# Design review: a minibinder for a Malassezia Roadblock/LAMTOR2 domain

The target is a Roadblock/LAMTOR2 domain-containing protein from Malassezia.

Target sequence: MASAVPRPGEAPDEAVQILAHLTQHRQVRGCVTLTTDGRVLWSGGAAFVAGEGEATDALERVVQFVRDMLDVVTRHVDEVEADDELSLLRVRTKKYELLVTPSQKYVLVVMQEPGSG

Starting binder: MDLRELIKEILRRDPDNPEDKEAIAYLIIFMLVLLIYEMWEDGSSSEEIREEVREIIREAMEKYEDSEEAQEDLEILEKFLEKLR

All structures here are predicted, and every change in binding is computed from them rather than measured.

## Round 1: M1E and L27T

In the starting binder, the first parent, loop residue M1 makes backbone hydrogen bonds to target E85 and Q104, and L27 on helix 2 rests against target L99 and T101. Predicted affinity decreases sharply with the two edits, so the parent stays. The variant cannot be placed reliably on the target. Threonine is shorter than leucine and less suited to a helix, which may contribute, but M1E could also be responsible.

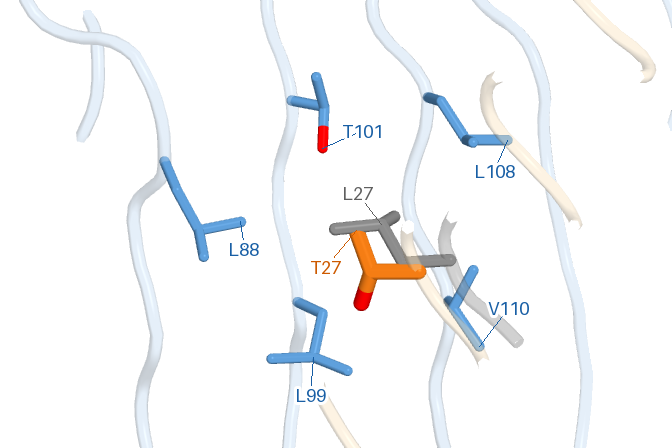
L27T, with the old side chain in gray, the new one in orange, and target residues including L99, T101 and L108 in blue. These views use one predicted model apiece and draw its polar contacts as dashes; the text follows the consensus of the predictions, so the two can differ.

## Round 2: M1N, F30N and M31W

Besides M1, these edits replace two helix 2 residues: F30, which sits among target L19, L22, V28, C31, L108 and V110, and M31, which meets target T101 and L108. The variant is expected to be a much weaker binder, and its position on the target is uncertain. Asparagine probably fills the hydrophobic pocket poorly, and tryptophan may crowd the neighboring strands.

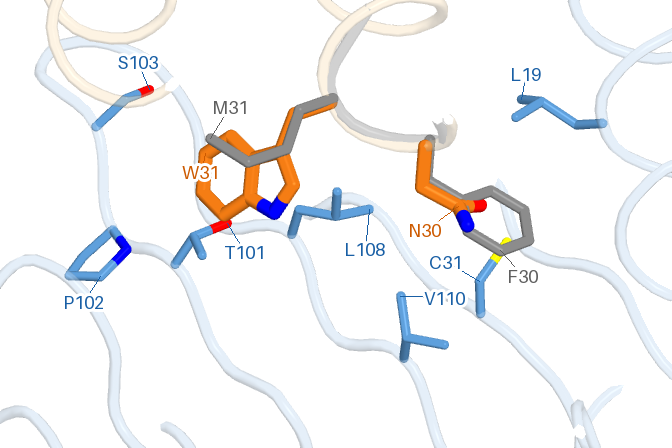
F30N and M31W, overlaid on the parent's pose near target L19, C31, T101 and L108.

## Round 3: E19D and Y26E

On helix 2, E19 grazes the target's tail, G115 to G117, while Y26 lies against target H25, Q27 and V28. Predicted affinity is essentially unchanged, and neither edit is kept. D19 touches target S116, and E26 forms a salt bridge with target R26 and a hydrogen bond to Q112. These polar contacts may simply offset the lost aromatic packing.

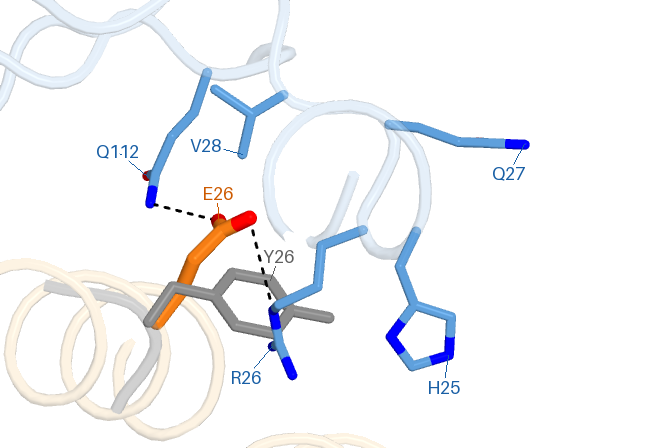
Y26E beside target H25, R26, V28 and Q112.

## Round 4: Y37M and W40K

Farther along helix 2, Y37 contacts target P12, L41 and Y106, and W40 covers target P6, R7, A11 and P12. The pair is computed to be about neutral and is not adopted. M37 settles against target A11 and A15, K40 finds no lasting partner, and binder E41 gains a hydrogen bond to target Y106, possibly compensating for the missing rings.

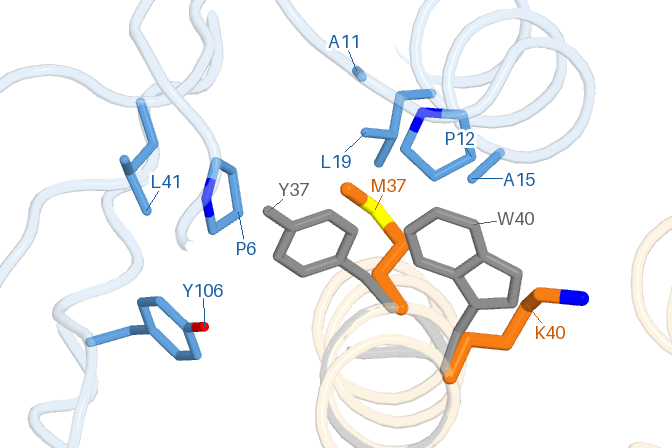
Y37M and W40K near target A11, P12, A15 and Y106.

## Round 5: M1L, L6I and F30E

The parent's M1 lies on target E85, its helix 1 residue L6 meets target S87 and S103, and its F30 fills the hydrophobic pocket. Together the edits are predicted to weaken binding greatly. No dependable complex emerges. The cost of burying a carboxylate among leucines and valines is a likely cause, though F30E is not tested alone.

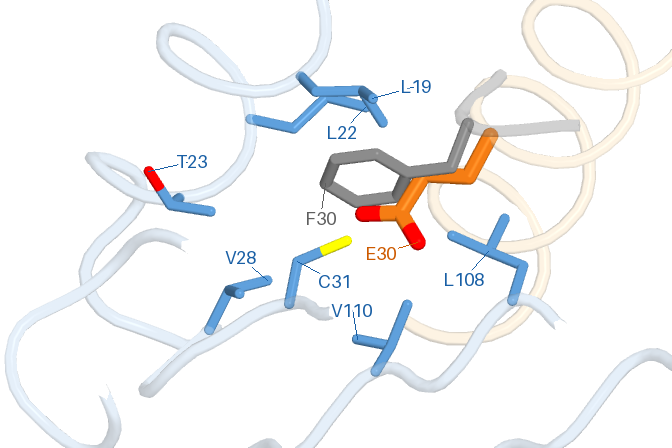
F30E among target L19, L22, V28, L108 and V110.

## Round 6: M1V, I10K and F80H

M1 changes again, along with I10 on helix 1, which skims target S87 and T101, and F80 on helix 4, which leans on target E14 and I18. This variant underperforms badly in silico. Without a trustworthy placement, contacts cannot explain why, but making two hydrophobic positions more polar might disturb the binder's own packing.

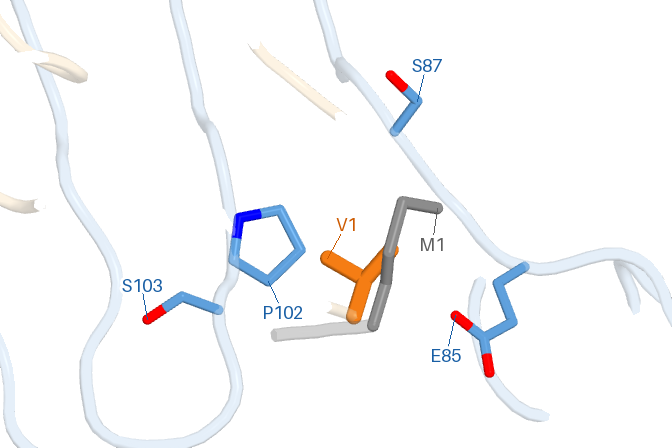
M1V near target E85, S87 and S103.

## Round 7: E19H and F80Y

Binder E19 is at the edge of the target's tail, and F80 rests on target E14 and I18. The variant roughly matches the parent in silico and does not replace it. H19 touches target G115 and hydrogen-bonds to the P114 backbone. Y80 keeps the phenylalanine's partners, suggesting that this site has room for a hydroxyl.

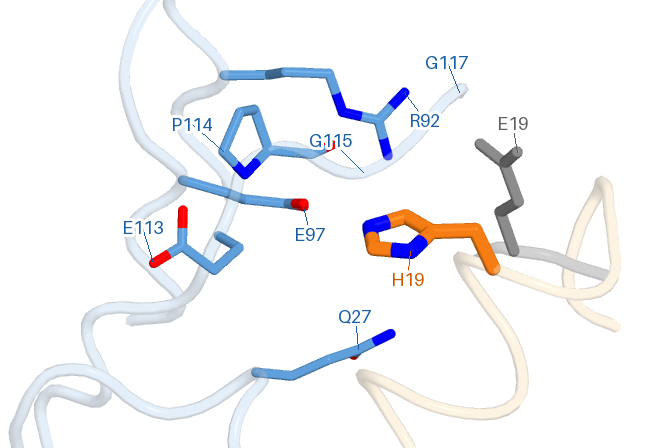
E19H near target E113, P114 and G115.

## Round 8: E19D, E38Q and L77I

On helix 2, E19 brushes the target's tail and E38 lies against target K105 and Y106. L77 on helix 4 has no consistent target partner. Predicted affinity increases, and this variant becomes the parent. D19 touches target S116, Q38 keeps the same neighbors, and I77 stays off the interface. These small differences do not explain the gain, and no single edit can be credited.

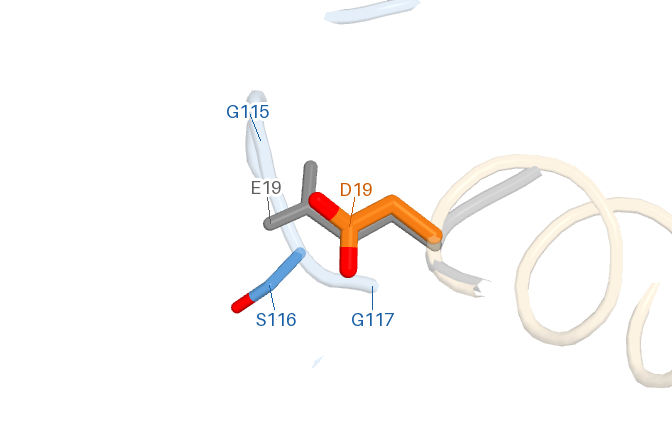
E19D beside target G115, S116 and G117.

## Round 9: D19E and W40R

In the new parent, D19 touches target S116 and W40 rests on target P12. The edits are computed to be strongly unfavorable. E19 hydrogen-bonds to the target's S116 backbone, but R40 holds no stable contact, and binder L6 leaves target T101. Losing tryptophan against proline may matter, although W40K is tolerated alongside Y37M in round 4, so the reversal at position 19 may share the blame.

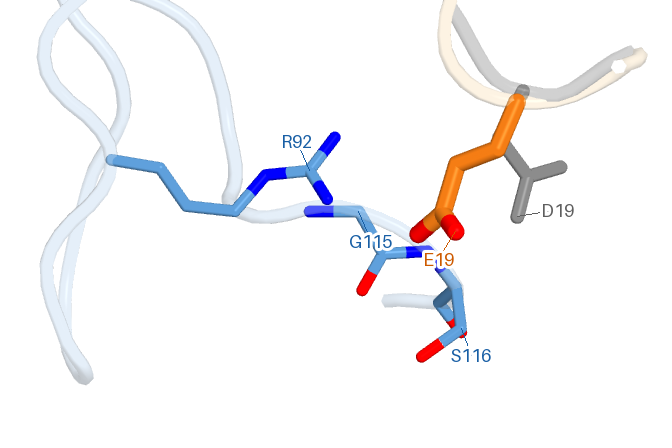
D19E near target R92, G115 and S116.

## Round 10: L3R, L6T and M31Q

On helix 1, L3 contacts target S103, and L6 meets target S87, T101 and S103. Binder M31 sits on target T101 and L108. The variant is expected to be a weaker binder. R3 and Q31 make only glancing contacts, T6 disengages, and the binder shifts, losing its M1 backbone hydrogen bonds. The polar replacements probably cover this surface less well.

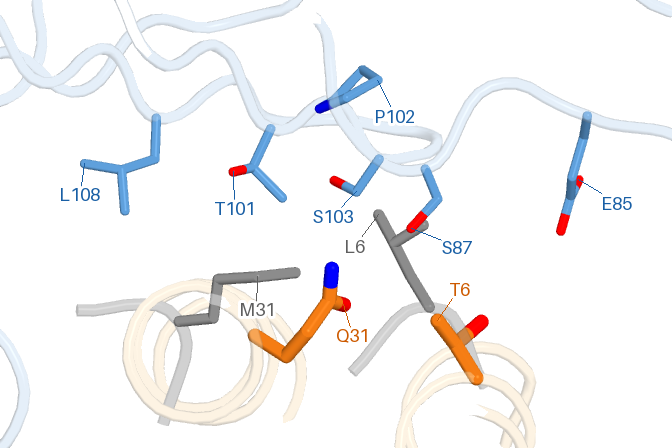
L6T and M31Q near target S87, T101, S103 and L108.

## Round 11: L3V and V33L

Binder L3 touches target S103, and V33, midway along helix 2, faces target A15. Both edits preserve hydrophobic character. Predicted affinity decreases steeply, and the model finds no convincing bound arrangement. Leucine may be too long for the space against the target's helix, though an effect of L3V cannot be excluded.

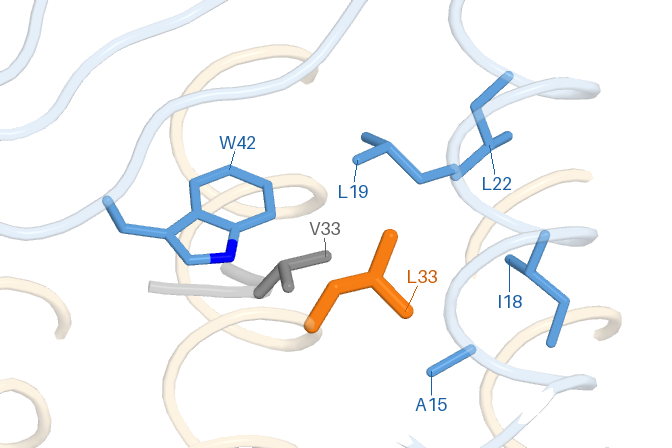
V33L facing target A15, I18, L19 and L22.

## Round 12: Y37M and Q38D

Binder Y37 contacts target P12, L41 and Y106, and Q38 lies along target K105 and Y106. The pair is predicted to strengthen binding, and both edits carry forward. M37 fits against target A11, P12 and A15, while D38 forms a salt bridge with target K105 and a hydrogen bond to Y106. Binder D73 also gains a hydrogen bond to target H21.

Aspartate's short side chain may position its charge well for this loop, where the original glutamate only packs. Y37M is part of a neutral pair in round 4, but the different context leaves its share here unresolved.

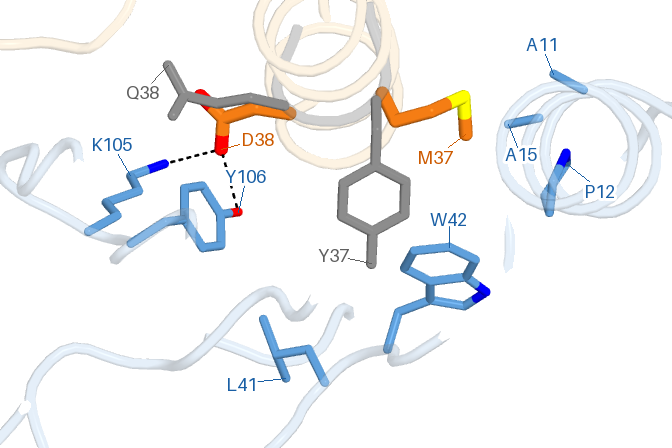
Y37M and Q38D near target P12, A15, K105 and Y106.

## Round 13: E41P, S44K and R85K

E41 on helix 2 grazes target S3. In the binder's loops, S44 makes a backbone hydrogen bond to target R7, which R85 also skims. The variant underperforms the parent by a wide margin in silico. None of the new residues engages the target steadily, and binder W40 loses its hold on R7. Proline may distort the end of helix 2, since it cannot donate a backbone hydrogen bond.

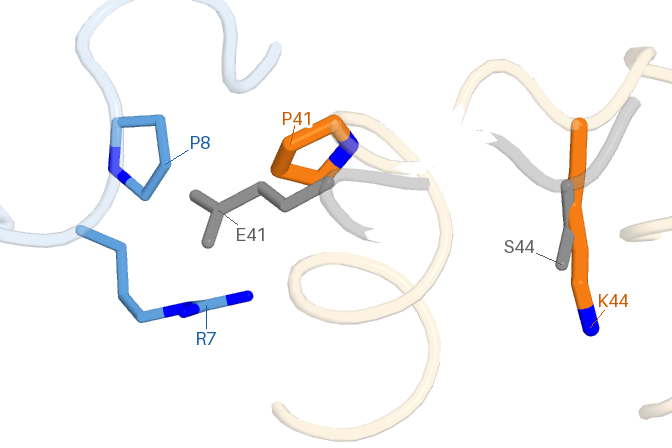
E41P and S44K near target R7 and P8.

## Round 14: L27E and E41A

Binder L27 lies on the target's strands at L99, T101 and L108, while E41 only just reaches target S3. The combination is computed to be favorable and becomes the parent. E27 retains contact with target L99 and adds a salt bridge to R90 and a hydrogen bond to Q112, despite the target's like-charged E97 nearby. A41 tucks against target K105 and Y106.

The binder also shifts: its N17 and D20 gain hydrogen bonds to target S116, while its M1, L3 and L6 lose contacts. Glutamate seems to suit the polar rim of the hydrophobic patch, and alanine may allow a closer approach to the loop, but their effects cannot be separated.

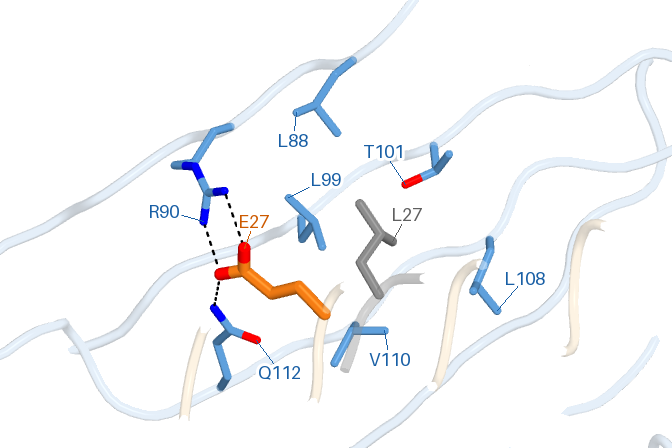
L27E among target R90, L99, T101 and Q112.

## Round 15: M37F and W40L

Binder M37 now meets target A15, L19 and Y106, and W40 spans target G9 to P12. A large decrease in predicted affinity follows the edits. F37 keeps the same partners, but L40 hardly reaches the loop, and the hydrogen bonds to target S116 disappear. Leucine may offer too little surface in this pose, or the rigid phenylalanine may nudge the helix.

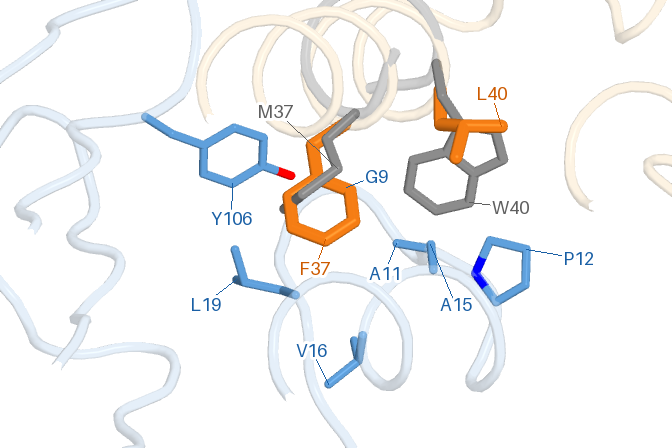
M37F and W40L near target A11, P12, A15 and Y106.

## Round 16: N17I and E27N

N17, in a binder loop, hydrogen-bonds to target S116, and binder E27 engages target R90, L99 and Q112. These edits are predicted to weaken binding substantially. I17 loses touch with the target, N27 keeps only L99, and binder M31 leaves target T101. The lost polar links are a plausible cause, as isoleucine's side chain cannot hydrogen-bond and asparagine cannot form a salt bridge.

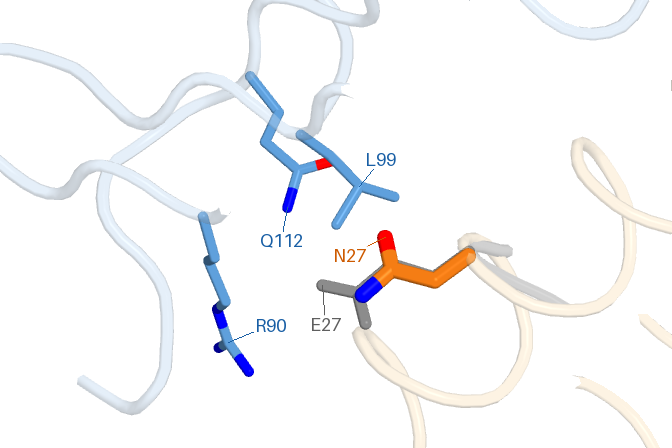
E27N beside target R90, L99 and Q112.

## Round 17: D19Y and Y26E

Binder D19 lightly touches target S116, and Y26 rests on target H25. The result is expected to be a far weaker binder. Y19 finds no regular partner, while E26 forms salt bridges with target R26 and R90 and a hydrogen bond to Q112. The binder moves and loses its hydrogen bonds to S116. Y26E is tolerated in round 3, so it may now compete with binder E27 for partners, or D19Y may be the costly edit.

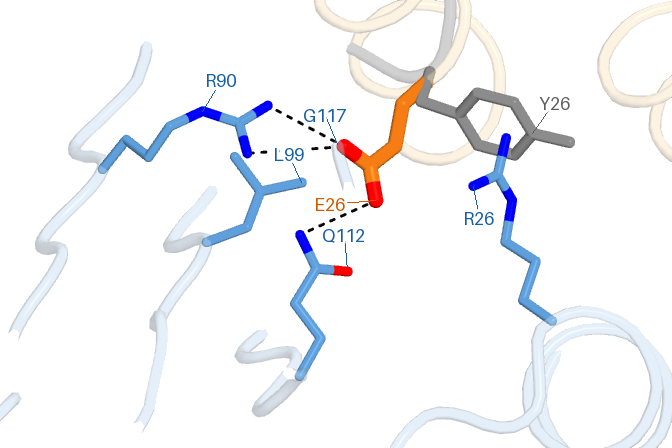
Y26E near target R26, R90 and Q112, with the parent overlaid on the variant's pose.

## Round 18: E22R, D38K and E69I

E22 on helix 2 and E69 on helix 4 both contact target H25 and pair with target R26. Binder D38 hydrogen-bonds to target S103 and the backbone of Q104 and K105. The set is computed to be highly unfavorable, leaving no well-defined complex. Positive charges near target R26 and K105 probably replace attraction with repulsion, and lysine cannot accept the loop's hydrogen bonds.

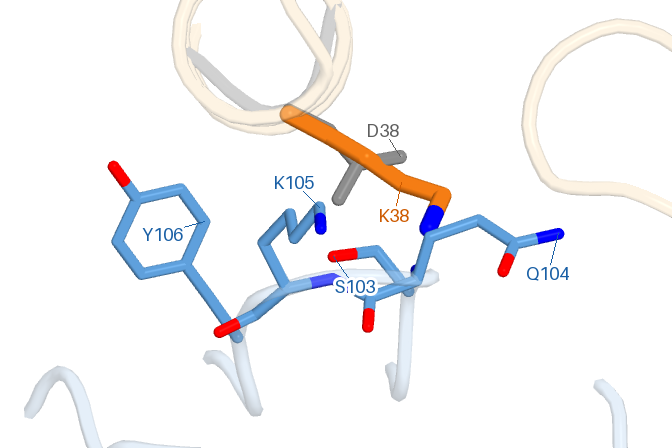
D38K, overlaid on the parent's pose beside target S103, Q104, K105 and Y106.

## The resulting design: E19D, L27E, Y37M, E38D, E41A and L77I

The best design is the round 14 variant, which inherits edits from rounds 8 and 12. It far outperforms the starting binder in silico, and its interface is predicted with confidence.

Final binder: MDLRELIKEILRRDPDNPDDKEAIAYEIIFMLVLLIMDMWADGSSSEEIREEVREIIREAMEKYEDSEEAQEDLEIIEKFLEKLR

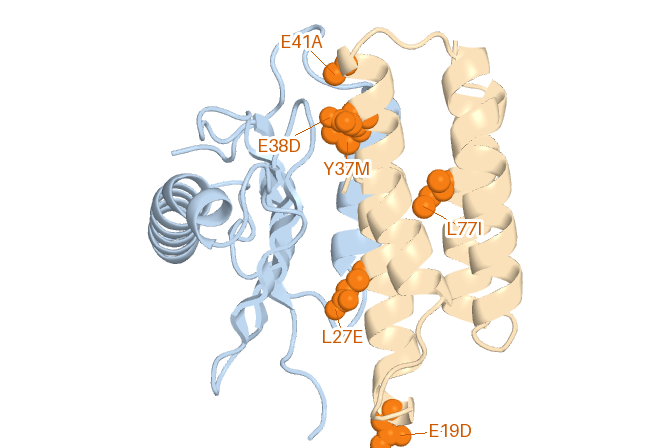
The final complex, with the target in pale blue, the binder in pale orange and side chains that differ from the start as orange spheres.

## What this target wants from a binder

The predictions favor a helix with a hydrophobic center and polar anchors on either side. Binder F30 fills the pocket lined by target L19, L22, V28, C31, L108 and V110, supported by nonpolar binder residues I29, M31, V33, L34 and M37. The broad ring of W40 covers the target's G9 to P12 loop, and small A41 fits against target K105 and Y106. From helix 4, I76 and an aromatic residue at 80 cover target I18.

Around that center, the predictions favor acidic side chains: binder E27 for target R90 and Q112, binder D38 and D42 for the target loop bearing K105, and binder E22 and E69 for target R26. Binder N17 and D20 add hydrogen bonds to target S116.

The predictions disfavor variants that make binder position 30 or 31 polar, enlarge 33, put proline at 41, or remove or reverse the acidic anchors. Extra salt bridges do not ensure higher predicted affinity when the binder shifts and loses other contacts. Because every round combines edits, these preferences for individual positions remain inferences.